# Design review of a minibinder against gluconokinase

Target sequence, gluconokinase: MLHTQQVKVLIVMGVAGSGKTTLARALVDGSILGLAEFLDADSFHSQSNIDKMSQGLPLTDQDRLPWLKSISTKMISISTISTNVQWIILACSCLKRLYRDTLCHAVHPIESRIVYLECRQDIIVQRIQARQGHFVGLNLVQSQFDALEAPSPTSEPGTIVLDGSKPVDVLCQDLKRLFAGIQV

Starting binder sequence, 72 residues: MRSKEEIKEMILDFMSKYIEDEDELDLLEEFLKEIEFDDEVYDELEEYLEDGDEESFYKISYLLRKARRRQQ

This is the structural model for those sequences.
Amino acid sequence: MLHTQQVKVLIVMGVAGSGKTTLARALVDGSILGLAEFLDADSFHSQSNIDKMSQGLPLTDQDRLPWLKSISTKMISISTISTNVQWIILACSCLKRLYRDTLCHAVHPIESRIVYLECRQDIIVQRIQARQGHFVGLNLVQSQFDALEAPSPTSEPGTIVLDGSKPVDVLCQDLKRLFAGIQV
Amino acid sequence: MRSKEEIKEMILDFMSKYIEDEDELDLLEEFLKEIEFDDEVYDELEEYLEDGDEESFYKISYLLRKARRRQQ
């Protein structure tokens, strides 16, 4: 590994409850793919977006585009300035192709990859209902699946699709093998 | 005609519109103190700074990453 290797971006996406944040955090904390910086897309929302969501109002594409831009600006900043980081690992729902294209295009020519945590809706509902202190309604789950434009290796080349029902440690090892080129 | 040091100060000022993390800005400032660009790259940087738009942020960032790789 060389000091001069360009940072790469991994976008871990899926609906709320899919485990995207847990997986992204585990990859960073365990240095599974190498030294990495964790970004949570939700921390980049403007106060206007936070206020709108707190009122139960859905965000529009116009609301999301500046939010996606602030995320990509941070990713470019890390890739430009950081000396040790091999990966930026972003947890972001990215339910529409427009959002994924926006992030990936904005960081080009930095290499970016999409990891989609695919999960059945009934599993998502079960997970959300089991969480203590969370107030995600079933209507929000439905709206996320209605909005989801699921990526595939065919439609969005380079996409990695993982079974989000698997334990996080298994998912980490699957990704480690894929990036190491061991898996056949 | 702007000096190389003036261009580096302009880069830091411009990038601060997009980079809000003070630790990152401190690292950028230290990097700019150490870096030497080719004359042609200084001309490109000055052109992008005159444009001063969001696309210039991406273009300047690219030139900075490229320069960092050559020095390390």

The site centres on a target helix that presents the charged K69 and K74, the small polar T73, S77, S79 and T80, and the hydrophobic I76 and I81. Target P109 and I110 adjoin it from a loop. The starting binder meets this surface mainly with helix 4, supported by helix 1, helix 2 and the loop between them. All structures and binding outcomes here are computed predictions, not measurements.

Each mutant is compared with the parent sequence, meaning the best design at that point.

## Binder helix 2 beside target I81

For E24L+L27Q, the model predicts improved binding. In binder helix 2, E24 forms a salt bridge with target K74 and a hydrogen bond to target S77, whereas leucine rests against target S77 and I81. Binder L27 lies against target I81, while glutamine only grazes target I81, S82 and T83. Hydrophobic cover for that isoleucine may be better supplied from position 24, though this mutant cannot separate the edits. Both enter the parent sequence.

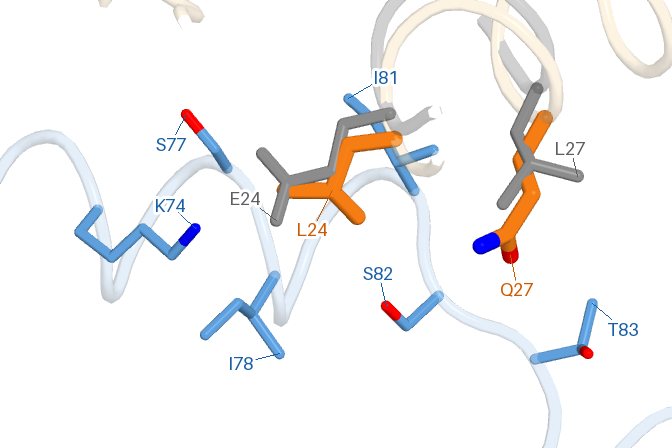
E24L+L27Q beside target K74, S77, I78, I81, S82 and T83, with old side chains in gray, new ones in orange and target residues in blue. Here and below, any dashes link polar atoms that lie close in one sampled model; the text follows the consensus of the predictions, so the two can differ.

Under Q27K+R69A, predicted affinity moves downward. Lysine at binder position 27 keeps only the faint contact with target I81, and position 69 in binder helix 4 brushes target Q6 as either arginine or alanine. These small differences do not explain the loss, and neither edit is kept.

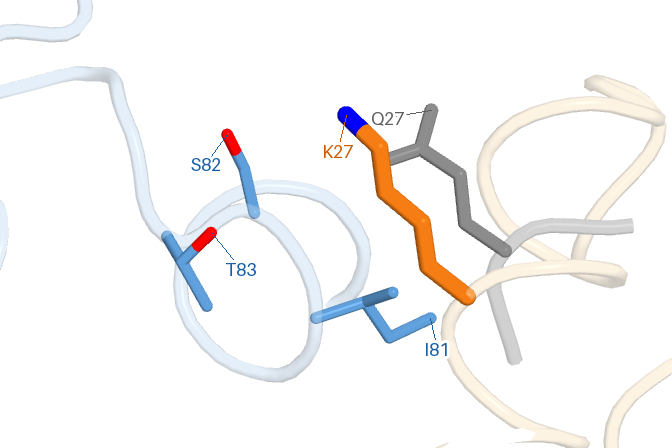
Q27K beside target I81, S82 and T83.

## Binder helix 4 along the target helix

The binder with E54D+R65I is predicted to underperform the parent sequence by a wide margin. In the parent, binder E54 pairs with target K69, while binder R65 stretches across target S79, T80 and I110 and hydrogen-bonds to that threonine. The mutant cannot be placed reliably on the target. Isoleucine lacks arginine's reach and hydrogen-bond donors, and aspartate is shorter than glutamate, so either edit could be responsible. The pair is discarded.

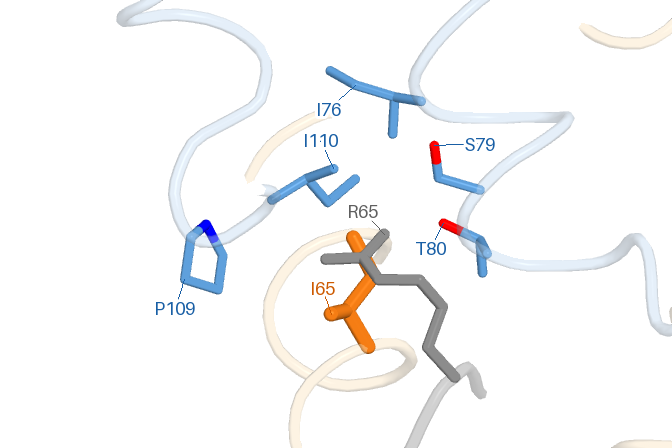
R65I beside target I76, S79, T80, P109 and I110.

With S61E, affinity is expected to decrease sharply. Binder S61 sits in light contact with target I76 and T80, and with glutamate there the model finds no convincing arrangement of the complex. The likely reason is that the helices approach too closely to accommodate a longer side chain whose charge needs water. Serine stays.

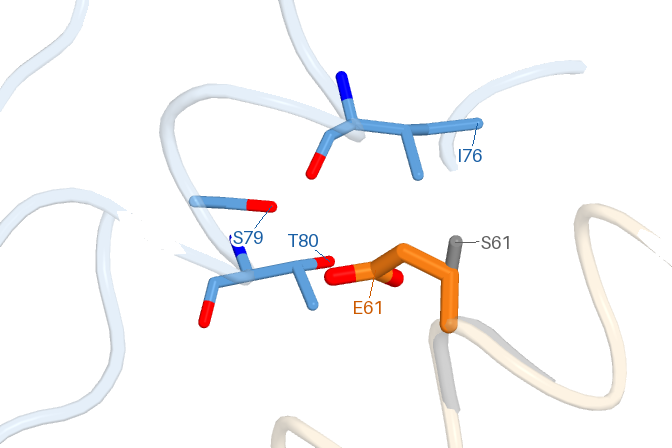
S61E laid onto the parent's pose, beside target I76, S79 and T80.

Y58K+R70A is a predicted gain for binding. Binder position 58 leans on target I76 before and after, presumably through the hydrocarbon stem in lysine's case. Binder position 70 has no lasting contact in either form. Elsewhere, binder R68 gains hydrogen bonds to the backbone of target S79 and S82, so helix 4 may settle a little differently. Neither edit can be credited alone, and both are carried forward.

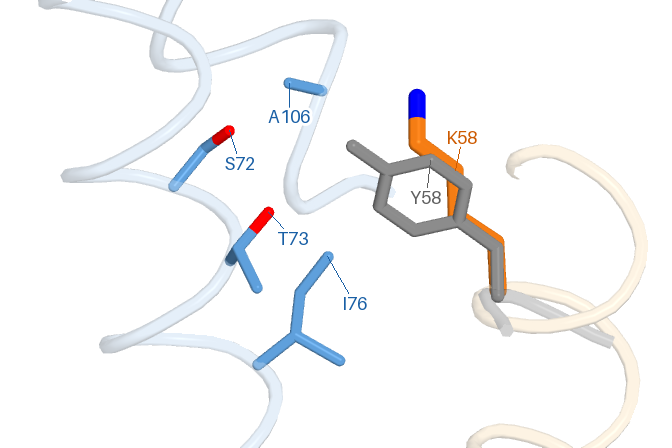
Y58K beside target S72, T73, I76 and A106.

For E54D alone, the model reports improved binding. The shorter acid keeps the salt bridge to target K69 but no longer lies along that lysine. Binder R68 gains contact with target I81 and loses its bond to the target S79 backbone, while binder K58 eases off target I76. These exchanges offer no clear cause for the gain. D54 joins the parent sequence, and the result points to R65I as the probable source of the large loss under E54D+R65I.

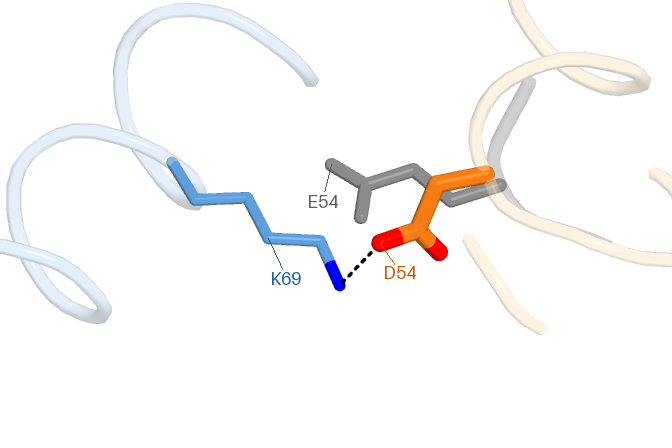
E54D beside target K69.

## Binder helix 1, its loop and the middle of helix 4

Under I19Y+Y62N, computed affinity falls. In the binder loop, I19 touches target S77, and tyrosine extends to target I81 as well. In helix 4, asparagine still meets target P109, but without the aromatic face of binder Y62, a type of surface that suits proline rings. Binder Q27 gains contact with target I81, and binder S61 loses contact with target T80. Either the missing ring or the bulkier loop could account for the decline, and the parent sequence stands.

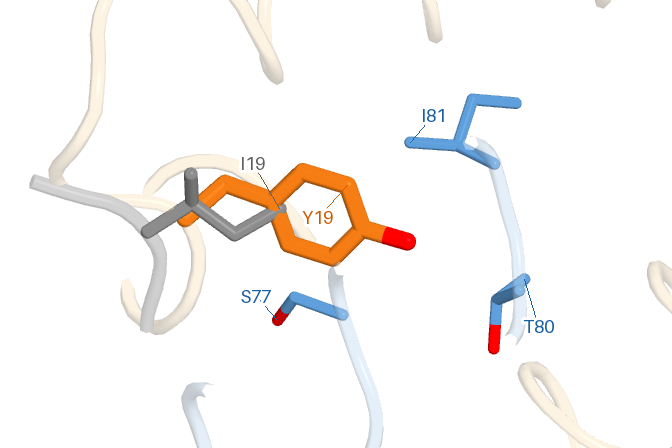
I19Y beside target S77, T80 and I81.

The binder with Y18F+L64I roughly matches the parent sequence in predicted binding. The ring at position 18 in binder helix 1 rests on target T73 with or without its hydroxyl, and binder position 64 meets target T80 as either isomer. Added contacts from binder L24 to target S77 and from binder D54 to target K69 bring no evident benefit. Both conservative edits seem tolerated, but neither is adopted.

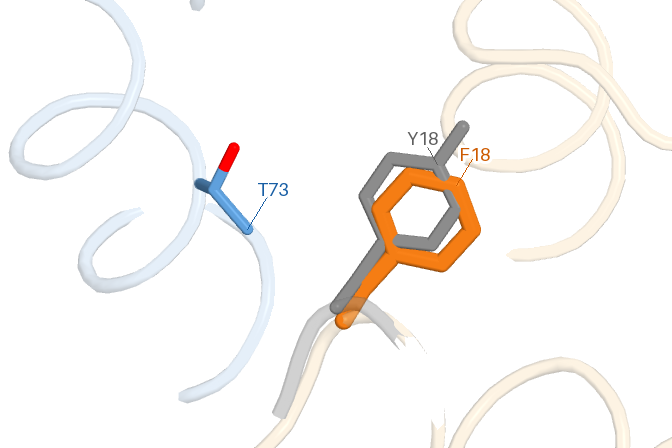
Y18F beside target T73.

## Binder helix 2 facing target T80 and I81

With F31L+R69A, affinity is expected to increase. Binder F31 has no consistent contact with the target, whereas leucine just reaches target T80 and I81. Binder R69 lies against target Q6, which alanine only skims. Binder L24 also picks up target I78, while binder R68 gives up its packing and backbone hydrogen bond with target I81.

A smaller residue at position 31 may let helix 2 seat more comfortably. R69A, however, has now appeared in both a loss and a gain, and its own effect is unresolved. Both edits pass into the parent sequence.

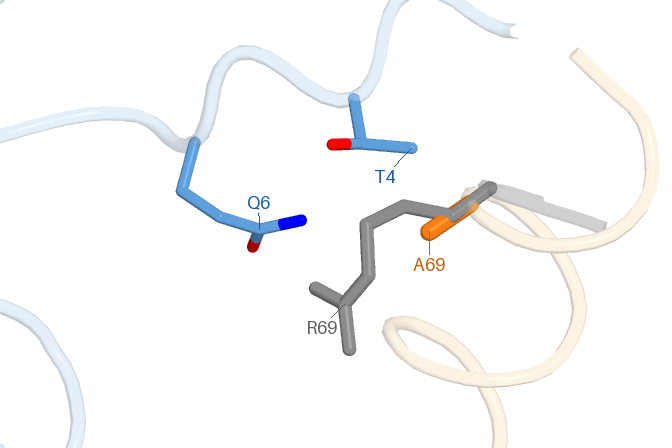
R69A beside target T4 and Q6.

L28K+L31Y is a large loss for modelled binding. In the parent, binder L28 sits against target I81, with binder L31 at the fringe of target T80 and I81. The mutant yields no trustworthy complex from which to read new contacts. Plausibly, a charge beside the isoleucine, a bulky polar ring nearby, or both disrupt this hydrophobic patch. The two leucines remain.

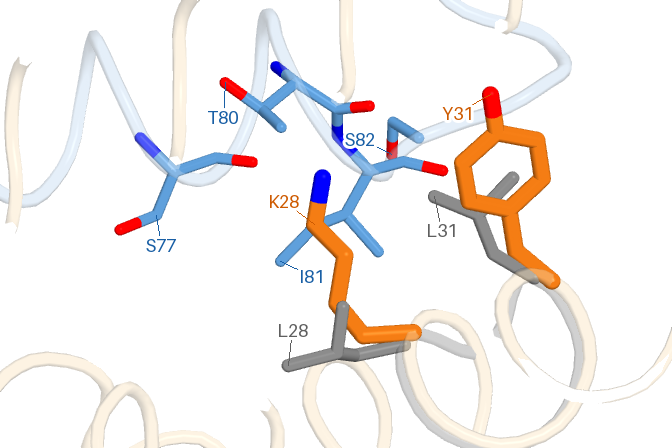
L28K+L31Y laid onto the parent's pose, beside target S77, T80, I81 and S82.

## The target surface from T73 to T83

For F57Y+R68P, the model predicts impaired binding. Tyrosine preserves the contacts of binder F57 with target T73 and I76 and adds hydrogen bonds to the backbone of target T73 and S77. Proline loses the bonds from binder R68 to the backbone of target T80 and S82 and makes no stable contact of its own. Binder A69 gains target L2, and binder L24 loses target I78. The missing arginine bonds and proline's tendency to distort helices are the likelier explanation, although the tyrosine is not tested alone. Neither edit is retained.

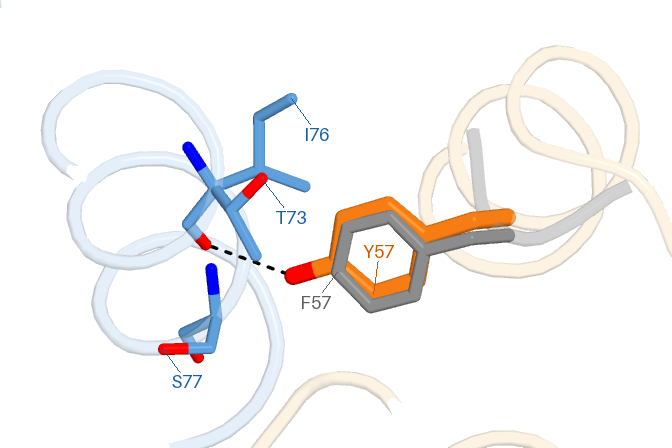
F57Y beside target T73, I76 and S77.

Under I19V+S61A, predicted affinity hardly moves. Valine shifts the binder loop's contact from target S77 to I81, alanine meets target T80 as serine does, and binder L24 loses touch with target I78. Taken with S61E, this suggests that small size matters more than a hydroxyl at binder position 61. The parent sequence is unchanged.

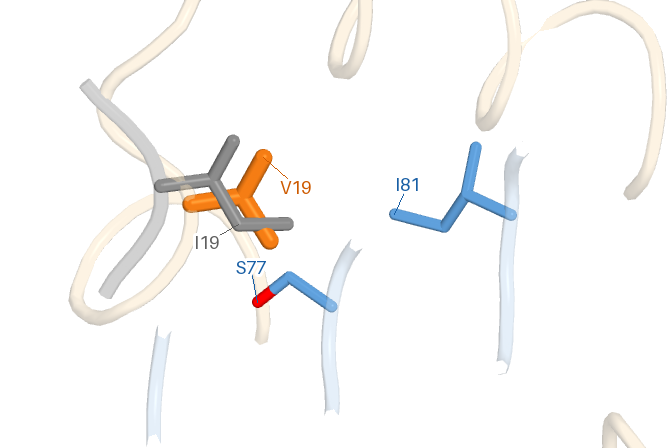
I19V beside target S77 and I81.

The binder with Q27L is computed to bind about as well as the parent sequence. The restored leucine grazes only target I81, where glutamine also brushes target S82 and T83, and binder L24 again loses target I78. This neutral reversal suggests that E24L drives the gain under E24L+L27Q, although the surrounding sequence has since changed. Binder Q27 stays.

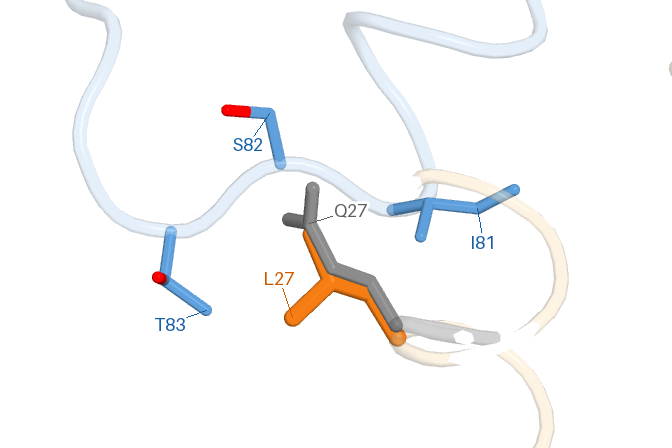
Q27L beside target I81, S82 and T83.

With I19V+R68K, affinity is expected to stay about level. Valine again trades target S77 for I81. Lysine reproduces the hydrogen bonds from binder R68 to the backbone of target T80 and S82, and both it and binder Q72 reach target T4. Either long, flexible donor appears able to serve the carbonyls at the end of the target helix. The edits are not carried forward.

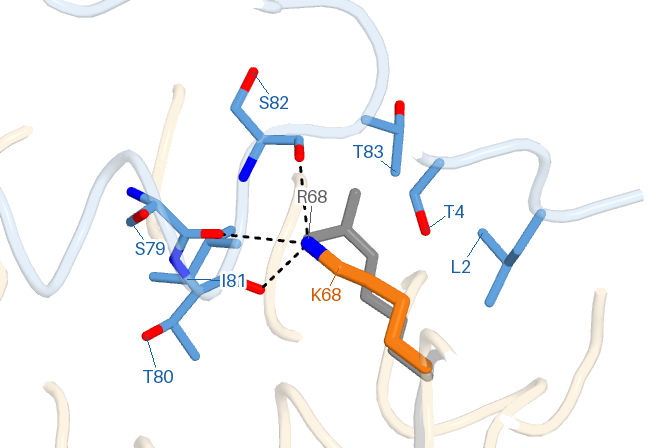
R68K beside target L2, T4, S79, T80, I81, S82 and T83.

L24Q+L64F is a predicted loss for binding. Binder L24 nestles among target K74, I78 and I81, and glutamine replaces that packing with hydrogen bonds to target K74 and S77. Phenylalanine at binder position 64 keeps the contact with target T80. Target I81 gains a contact from binder Q27 and a backbone hydrogen bond from binder R68, evidently without making up the difference. A preference for nonpolar packing at position 24 fits both this mutant and E24L+L27Q, though crowding by the new ring may contribute. Both edits are dropped.

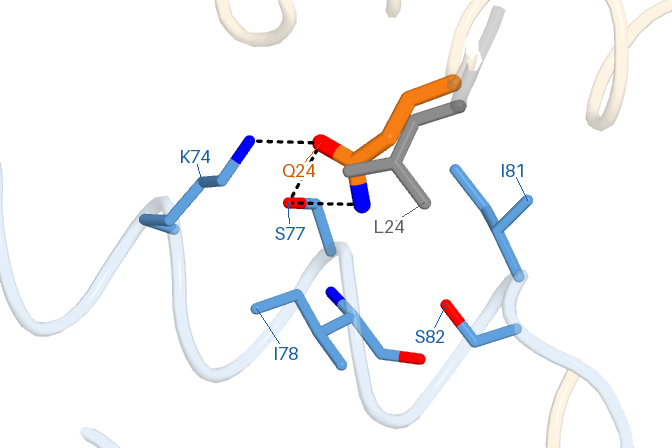
L24Q beside target K74, S77, I78, I81 and S82.

## The whole interface

The best design carries E24L+L27Q+F31L+E54D+Y58K+R69A+R70A. It is predicted to bind far better than the starting binder, and its interface is modelled with confidence.

Final binder sequence: MRSKEEIKEMILDFMSKYIEDEDLLDQLEELLKEIEFDDEVYDELEEYLEDGDDESFKKISYLLRKARAAQQ

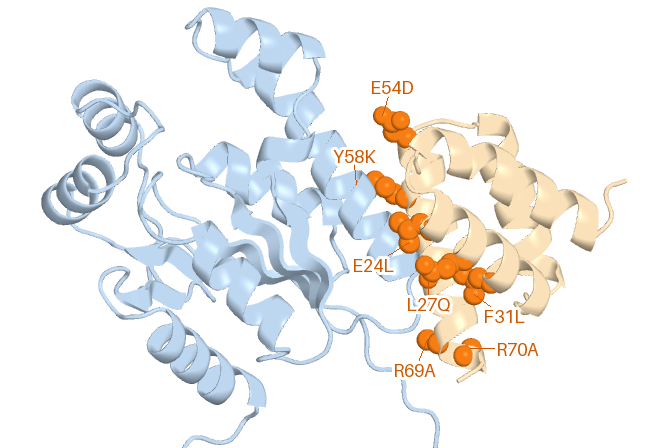
The final complex, with the target in pale blue, the binder in pale orange and side chains that differ from the start as orange spheres.

The predictions favor hydrophobic cover around target I78 and I81, supplied by binder L24 and L28 with L31 at the margin. They also favor acids opposite the target lysines: binder D21 pairs with target K74 and binder D54 with target K69. Aspartate at position 54 is the only improvement isolated by a single edit, while position 21 is never varied.

Along binder helix 4, the favored design sets an aromatic F57 against target T73 and I76, K58 against target I76, and Y62 against target P109. Around target T80 it has a small serine or alanine at binder position 61, leucine or isoleucine at 64, arginine at 65, and arginine or lysine at 68 to bond with the target backbone. There appears to be latitude for tyrosine or phenylalanine at binder position 18, isoleucine or valine at 19, and glutamine or leucine at 27.

The predictions argue most directly against glutamate at binder position 61. On the weaker evidence of paired edits, they also disfavor a polar residue at 24, lysine at 28 together with tyrosine at 31, tyrosine at 19 together with asparagine at 62, a short hydrophobic side chain at 65, and proline at 68.